# Side-chain substitutions in a minibinder against a DUF1844 protein

The target is a DUF1844 domain-containing protein from Bacteroidota.

Target sequence: MKLPVFKNLAKNVSIEAMETALEVLEVYADSPAVKEPEQEVIGEMISNICGAMEMKQMMEEEGLDERTAANTFMQRVMGSIDK

Starting binder sequence: SNNESDEERMQRVIDALLNHPQLRAVYDEMLRDVTSAERNGGMTFTEIVKKYAAVIMERLGKSEEDARGLAVVAFYGAFDEVRAANQ

Predicted starting complex, target first:
Amino acid sequence: MKLPVFKNLAKNVSIEAMETALEVLEVYADSPAVKEPEQEVIGEMISNICGAMEMKQMMEEEGLDERTAANTFMQRVMGSIDK
Amino acid sequence: SNNESDEERMQRVIDALLNHPQLRAVYDEMLRDVTSAERNGGMTFTEIVKKYAAVIMERLGKSEEDARGLAVVAFYGAFDEVRAANQ
């Protein structure tokens, strides 16, 4: 959804911190006080954080910077579809 | 191409996923779970992503790494579709 956002997260935020953020966002979104427009924003944030964590794992395992990792991620997912 | 925006590239990946019959079936199941979680609670969004990564591994024989990537992309598309439907 917002690739520049999760590239920046992957570059600057640890996987542990992102996991903690996901836990907080899930609990926040679970409240009946959180309305549908807020749910939409939170879900968007969660999707970007999940993508950022996958990219950061790839960066760490393969020694890639965030730009190369983003391109590699999308190429790898596309390639896995064809197989 | 190299001139394609990141957003356009992500959309091409989502479209390719949705054109694959087995992945489309997984996407449709995920979409129902995302809709239910948003409406009724129960499963967290991260639990949904993990669930469907496992489903992709089991049904399509994908590696854990590939299944996680596919599940993340599928979730991104599903949530965008739920958002559009709520407009």

Every structure and binding outcome described here is a computational prediction, not a measurement.

## Contacts along the target's helices

The first step pairs two binder substitutions, Phe45 to Arg and Lys62 to Gln. Compared with the incumbent (the best design so far, here the starting one), this variant shows about the same predicted affinity.

Phe45, in binder helix 3, rests against target Gly43 and Ile46 and makes a backbone hydrogen bond to Glu26. Arginine gives up Gly43, keeps the rest and adds a salt bridge to Glu26. In the binder's loop, Lys62 hydrogen bonds to the backbone of target Ser80 and Lys83, while glutamine reaches only Ser80. Gains and losses may cancel, but the pair cannot be separated, and neither is kept.

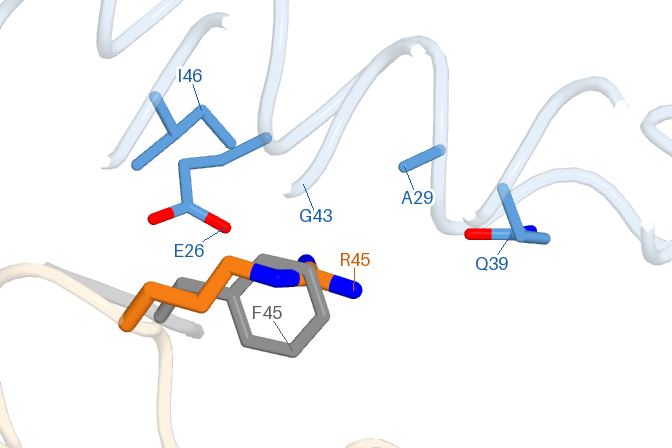
Binder Phe45 to Arg, with the old side chain in gray, the new one in orange and target residues including Glu26, Gly43 and Ile46 in blue. These views use one predicted model apiece and draw its polar contacts as dashes; some don't hold up in repeat predictions, and the text doesn't count them.

After Arg83 to Met in helix 4, the binder likely binds as before. Methionine preserves the packing against target Glu40 but cannot form arginine's salt bridge to Glu44. That bridge seems to contribute little on balance, as is common when charged groups can be solvated by water instead. Arg83 stays.

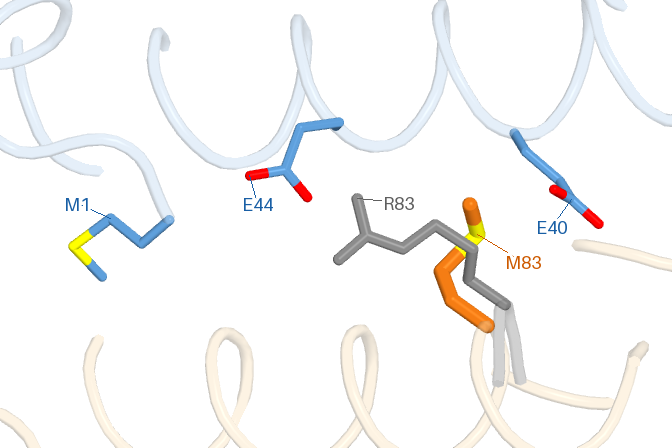
Binder Arg83 to Met, shown with target Met1, Glu40 and Glu44.

Applied to binder helix 1, Arg12 to Phe is predicted to be neutral for binding. The arginine only grazes target Met78, whereas the ring settles against it, and binder Tyr76 picks up target Gly51. Aromatic rings generally pair well with methionine, but this added contact brings no clear advantage and the substitution is dropped.

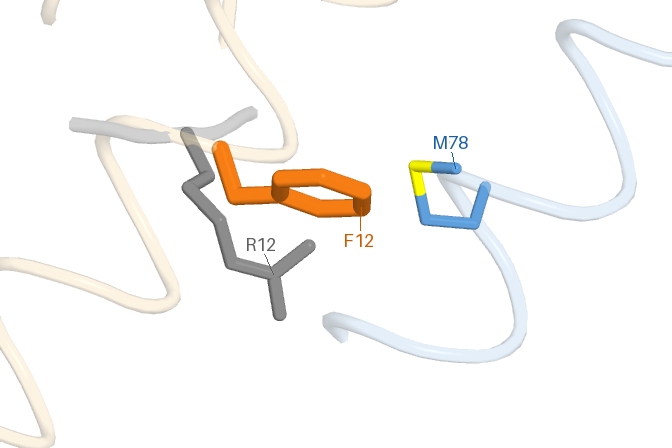
Binder Arg12 to Phe beside target Met78.

For Phe45 to Tyr, the outcome is a binder likely on par with the incumbent. Tyrosine retains the backbone hydrogen bond to target Glu26 and the contact with Ile46, and trades packing on Gly43 for packing on Glu26. Phenylalanine, tyrosine and arginine all reach Ile46, which may be why the position looks tolerant. Phe45 remains.

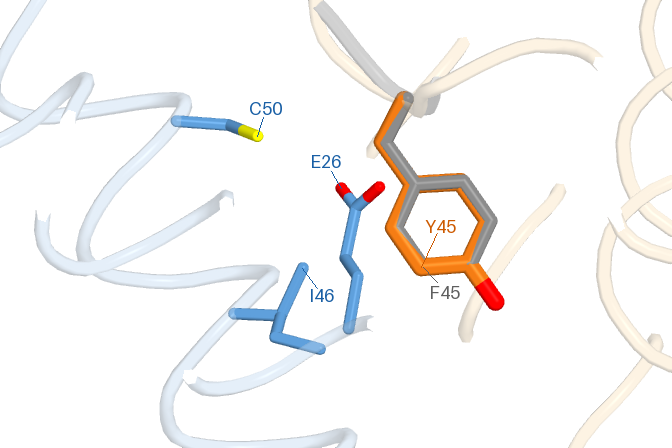
Binder Phe45 to Tyr near target Glu26, Ile46 and Cys50, with the old binder superimposed on the new pose.

The next step assesses Val72 to Leu in binder helix 4, and the variant is modelled to bind about as strongly as the incumbent. Valine touches target Cys50, and the longer leucine extends to Gly51, Glu54 and Phe73 as well. Elsewhere, binder Tyr76 gains a hydrogen bond to the backbone of target Gly51, while binder Met10 loses target Leu3. There appears to be room for a slightly larger aliphatic group but little reward for it, so valine stays.

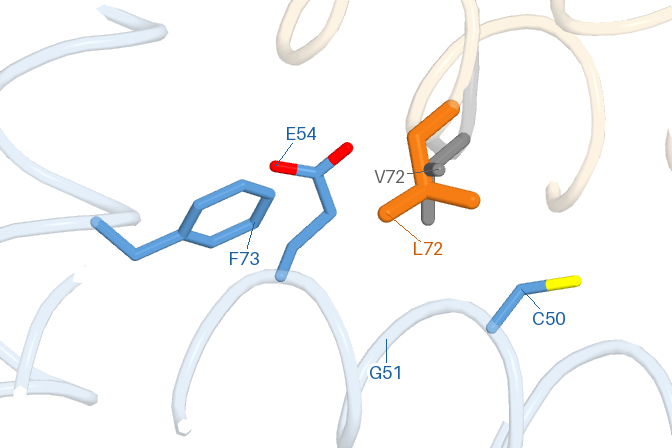
Binder Val72 to Leu among target Cys50, Gly51, Glu54 and Phe73.

The predicted interaction with the target is essentially unaffected by Arg83 to Tyr. The ring lies against target Gln39 and Glu40, the salt bridge to Glu44 disappears, and binder Phe79 also loses touch with that glutamate. As with methionine, the Glu40 packing survives, suggesting that a positive charge is optional here. The incumbent is unchanged.

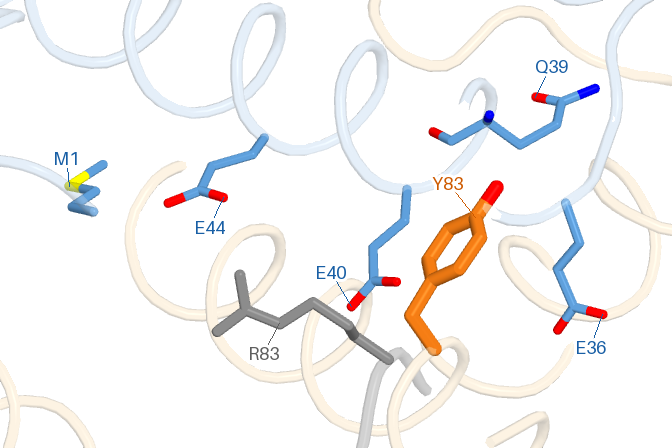
Binder Arg83 to Tyr, with target residues including Gln39, Glu40 and Glu44.

Compared with the incumbent, the binder carrying Leu70 to Tyr shows a large loss of predicted affinity. Leu70, in helix 4, sits against target Val77 and Ile81, a good match of aliphatic surfaces. The tyrosine variant cannot be placed on the target with confidence, so there are no new contacts to interpret. One plausible reading is that a rigid, hydroxyl-tipped ring does not fit the space leucine fills. Leucine is retained.

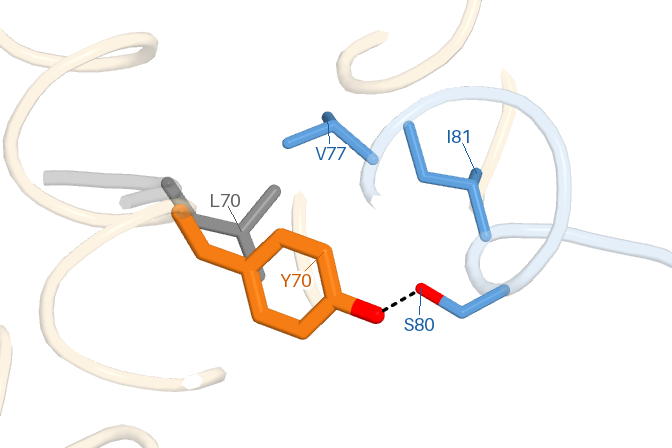
Binder Leu70 to Tyr, shown with target Val77, Ser80 and Ile81.

## The target's acidic stretch and N terminus

After Glu38 to Ile in helix 2, the binder likely binds much more tightly. The glutamate makes only glancing contact with target Gln39 and Glu40, while isoleucine packs against Glu36 and Gln39. Packing also appears between binder Thr46 and target Glu26, binder Phe75 and target Ile46, and binder Val82 and target Glu40, although binder Phe45 loses its backbone hydrogen bond to Glu26.

This part of the target is acidic, so a binder carboxylate is probably unwelcome. Isoleucine removes that charge and can lie against the carbon stems of the polar side chains, which may let the neighbouring surfaces settle together. This variant becomes the incumbent.

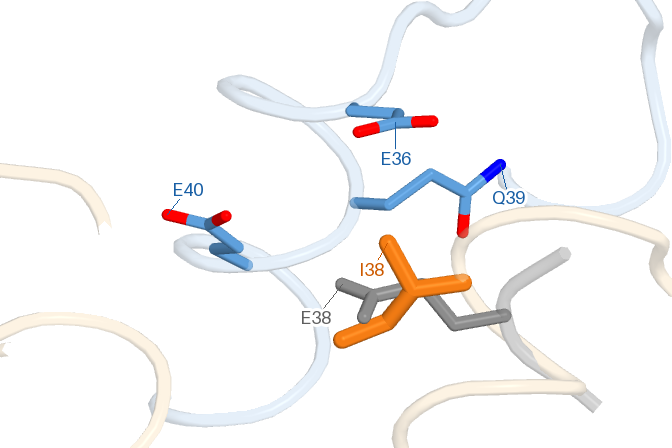
Binder Glu38 to Ile beside target Glu36, Gln39 and Glu40.

Applied together, Arg9 to Gln and Tyr76 to Gly are predicted to be beneficial for binding. In binder helix 1, glutamine keeps arginine's packing on target Met74 but loses the hydrogen bond to Asn71. In helix 4, Tyr76 leans on target Met1 and hydrogen bonds to its backbone, whereas glycine scarcely reaches Met1 or Ser47.

Binder Asp80 now bonds to the Met1 backbone instead. Binder Val13 gains packing on target Met74 and binder Arg83 on target Glu44, while binder Asn86 loses its packing on target Glu40. Removing a bulky ring may let the helix seat better, but neither substitution is tested alone, so neither can take the credit. Both are carried forward.

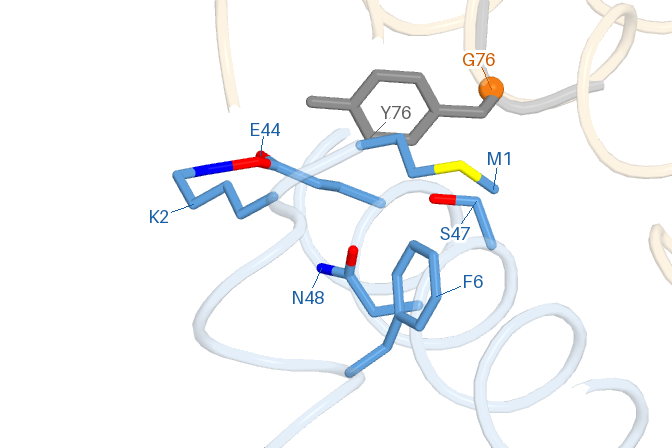
Binder Tyr76 to Gly, with target residues including Met1, Lys2, Glu44 and Ser47.

## Charged positions on binder helices 1 and 4

With Glu7 to Ile, the result is a binder likely level with the incumbent. Neither side chain holds a stable contact with the target, although neighbouring binder Asp6 gains packing on target Pro4. A hydrophobic group presumably has little to offer without a surface to cover, and it is not adopted.

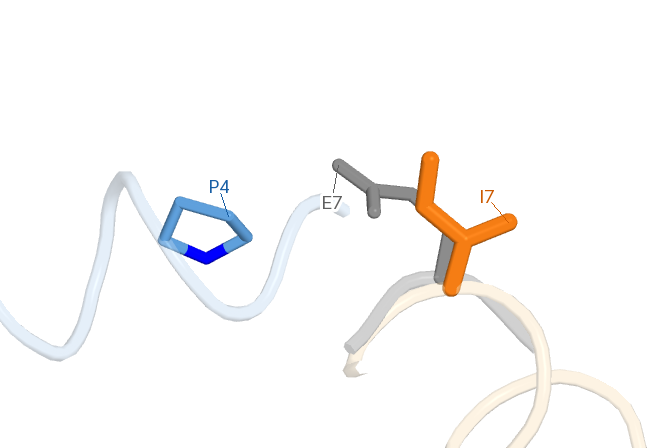
Binder Glu7 to Ile, shown with target Pro4.

Assessed for binding, the Glu65 to Arg variant is expected to hold the target about as strongly as the incumbent. Binder Glu65, in helix 4, packs against target Arg76 and forms a salt bridge with it. Arginine bridges to target Glu62 instead, but brings its positive charge close to Arg76. Because this patch carries both charges, the reversal may simply exchange partners. Glu65 stays.

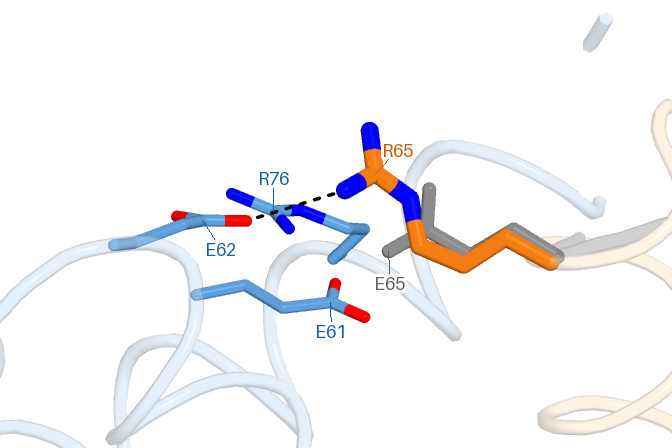
Binder Glu65 to Arg near target Glu61, Glu62 and Arg76.

The modelled interaction is largely unaffected by Glu7 to Arg. Position 7 again finds no lasting partner, and binder Asp6 again picks up target Pro4. Acidic, hydrophobic and basic residues all fare alike, as one would expect outside the contact surface. The incumbent keeps its glutamate.

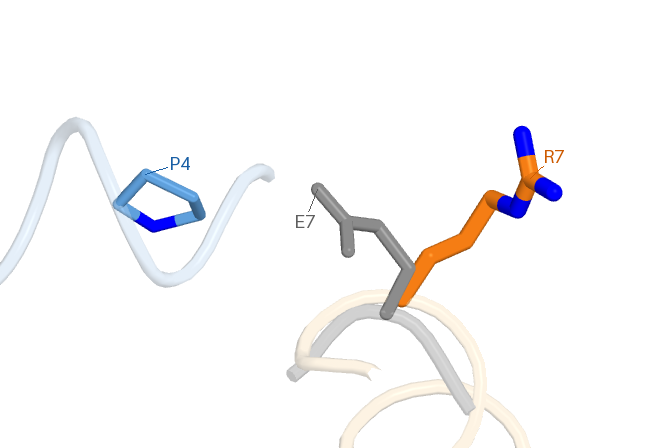
Binder Glu7 to Arg, shown with target Pro4.

## Binder helix 4 against target Gly43 and Cys50

Relative to the incumbent, the binder carrying Phe79 to Ile shows a gain in predicted affinity. Phenylalanine covers target Glu40 and Gly43, while isoleucine covers Gly43 and Glu44. In addition, binder Phe45 reaches target Ile42 and binder Phe75 reaches Gly43. A glycine leaves a shallow spot on a helix, and a compact, branched side chain may fit it in a way that lets the neighbouring rings close in. Ile79 joins the incumbent.

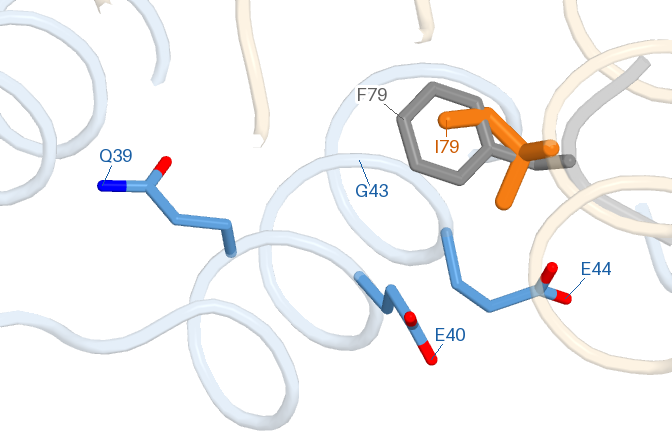
Binder Phe79 to Ile, with target Gln39, Glu40, Gly43 and Glu44.

After Lys62 to Thr together with Ile79 to Tyr, the binder likely binds far more loosely. The short threonine loses lysine's hydrogen bonds to the backbone of target Ser80 and Lys83 and finds no steady replacement. Tyrosine stays on target Gly43 and bonds to the backbone of Gln39, but gives up Glu44.

Binder Ile38 also loses target Glu36 and Gln39, and binder Phe45 loses target Ile42. Gains elsewhere, including binder Ala16 on target Ile81 and a hydrogen bond from binder Asp66 to target Ser80, evidently do not compensate. The ring may displace its neighbours, the loop may lose an anchor, or both. Neither substitution is kept.

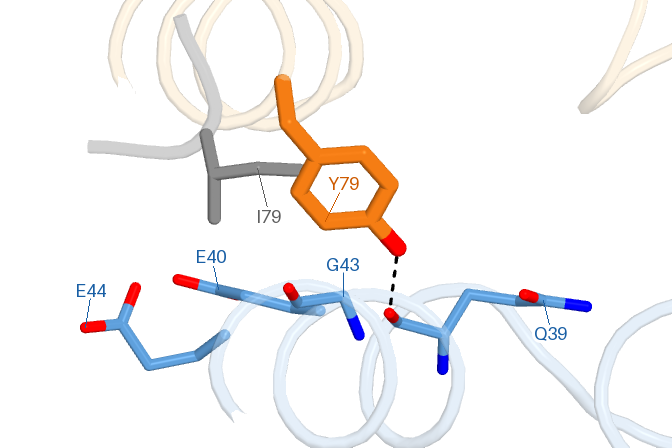
Binder Ile79 to Tyr, with target Gln39, Glu40, Gly43 and Glu44.

In this binder, Val72 to Lys is predicted to be detrimental to binding. Lysine still touches target Cys50 and adds a salt bridge to Glu54. However, binder Arg68 stops packing on that glutamate, and binder Asp66 loses a salt bridge to target Lys83. Since leucine is tolerated in the starting design, the cost may come from putting a charge in a nonpolar contact, or from competing with Arg68. Valine stays.

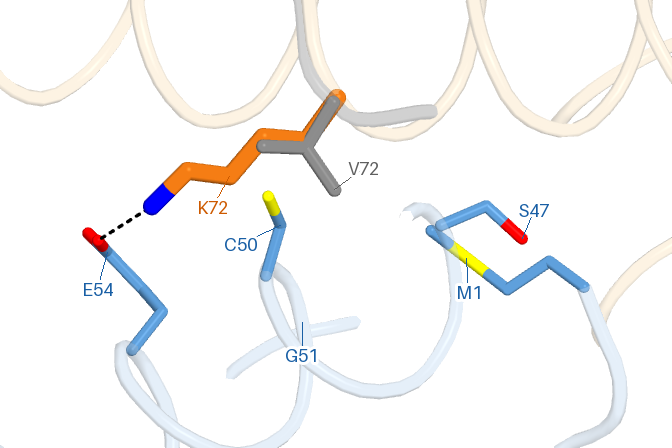
Binder Val72 to Lys, with target residues including Cys50, Gly51 and Glu54.

For Ile79 to Asp, the outcome is a binder likely much looser than the incumbent. Aspartate keeps contact with target Gly43 and Glu44 and even hydrogen bonds to the Glu44 backbone, but its carboxylate sits near that residue's negative charge. Repulsion and the cost of shedding water probably outweigh the new bond. Isoleucine is retained.

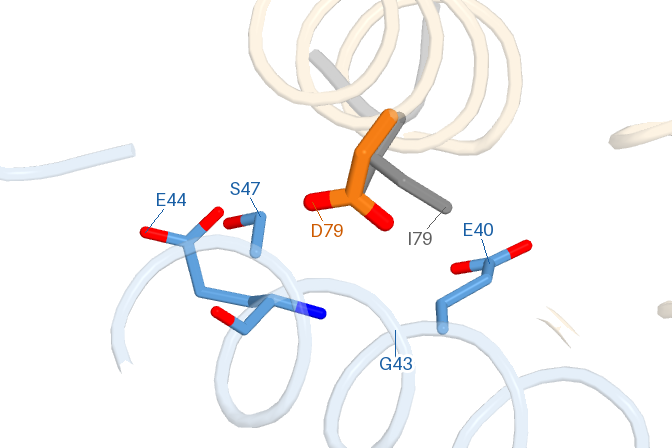
Binder Ile79 to Asp near target Glu40, Gly43, Glu44 and Ser47.

When Thr44 to Asn and Val72 to Trp are assessed together, the variant is predicted to bind far less strongly than the incumbent. In the binder's loop, asparagine packs against and hydrogen bonds to target Glu26 just as threonine does, and tryptophan touches target Cys50 as valine does. These direct contacts do not explain the result.

Farther off, binder Thr46 loses target Leu22 and binder Phe75 loses target Ile46. The large indole might wedge the helices apart, but the loop substitution could also contribute. Both are set aside.

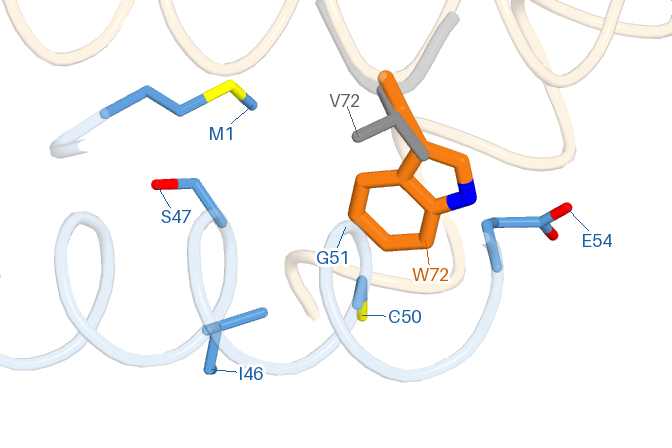
Binder Val72 to Trp, with target residues including Ile46, Ser47, Cys50 and Glu54.

## The interface as a whole

The best design in the series carries Arg9 to Gln, Glu38 to Ile, Tyr76 to Gly and Phe79 to Ile. It is predicted to bind far better than the starting design, with a confidently modelled interface.

Final binder sequence: SNNESDEEQMQRVIDALLNHPQLRAVYDEMLRDVTSAIRNGGMTFTEIVKKYAAVIMERLGKSEEDARGLAVVAFGGAIDEVRAANQ

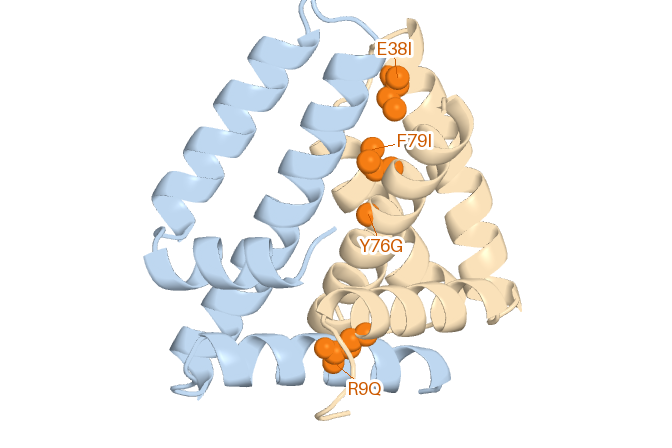
The whole final complex, with the target in pale blue, the binder in pale orange and the side chains that differ from the start as orange spheres.

The predictions favor branched, nonpolar side chains against the target's stretch from Glu36 to Glu44, despite its acidity. Binder Ile38 and Ile79 are the best-supported choices, flanked by binder Phe45 and Phe75 on target Gly43 and Ile46. Binder position 72 suits valine or leucine against target Cys50, and position 70 is best left as leucine. Gly76 and Gln9 in the binder are favored as a pair.

In the final model, binder Met10, Val13, Ala16, Leu23 and Val73 cover the hydrophobic strip formed by target Met74, Val77, Met78 and Ile81. Polar links include binder Thr44 and Thr46 to target Glu26, binder Arg68 to target Glu54, and binder Lys62 to the target's C-terminal backbone, though none of these is tested alone. Binder positions 7, 12, 45, 65 and 83 tolerate the alternatives tried.

The predictions argue against acidic residues at binder positions 38 and 79, lysine at 72 and tyrosine at 70. Tryptophan at 72 and tyrosine at 79 are also suspect, although each is seen only alongside another substitution. Overall, they favor a close fit from moderately sized hydrophobic side chains over extra bulk or an added salt bridge.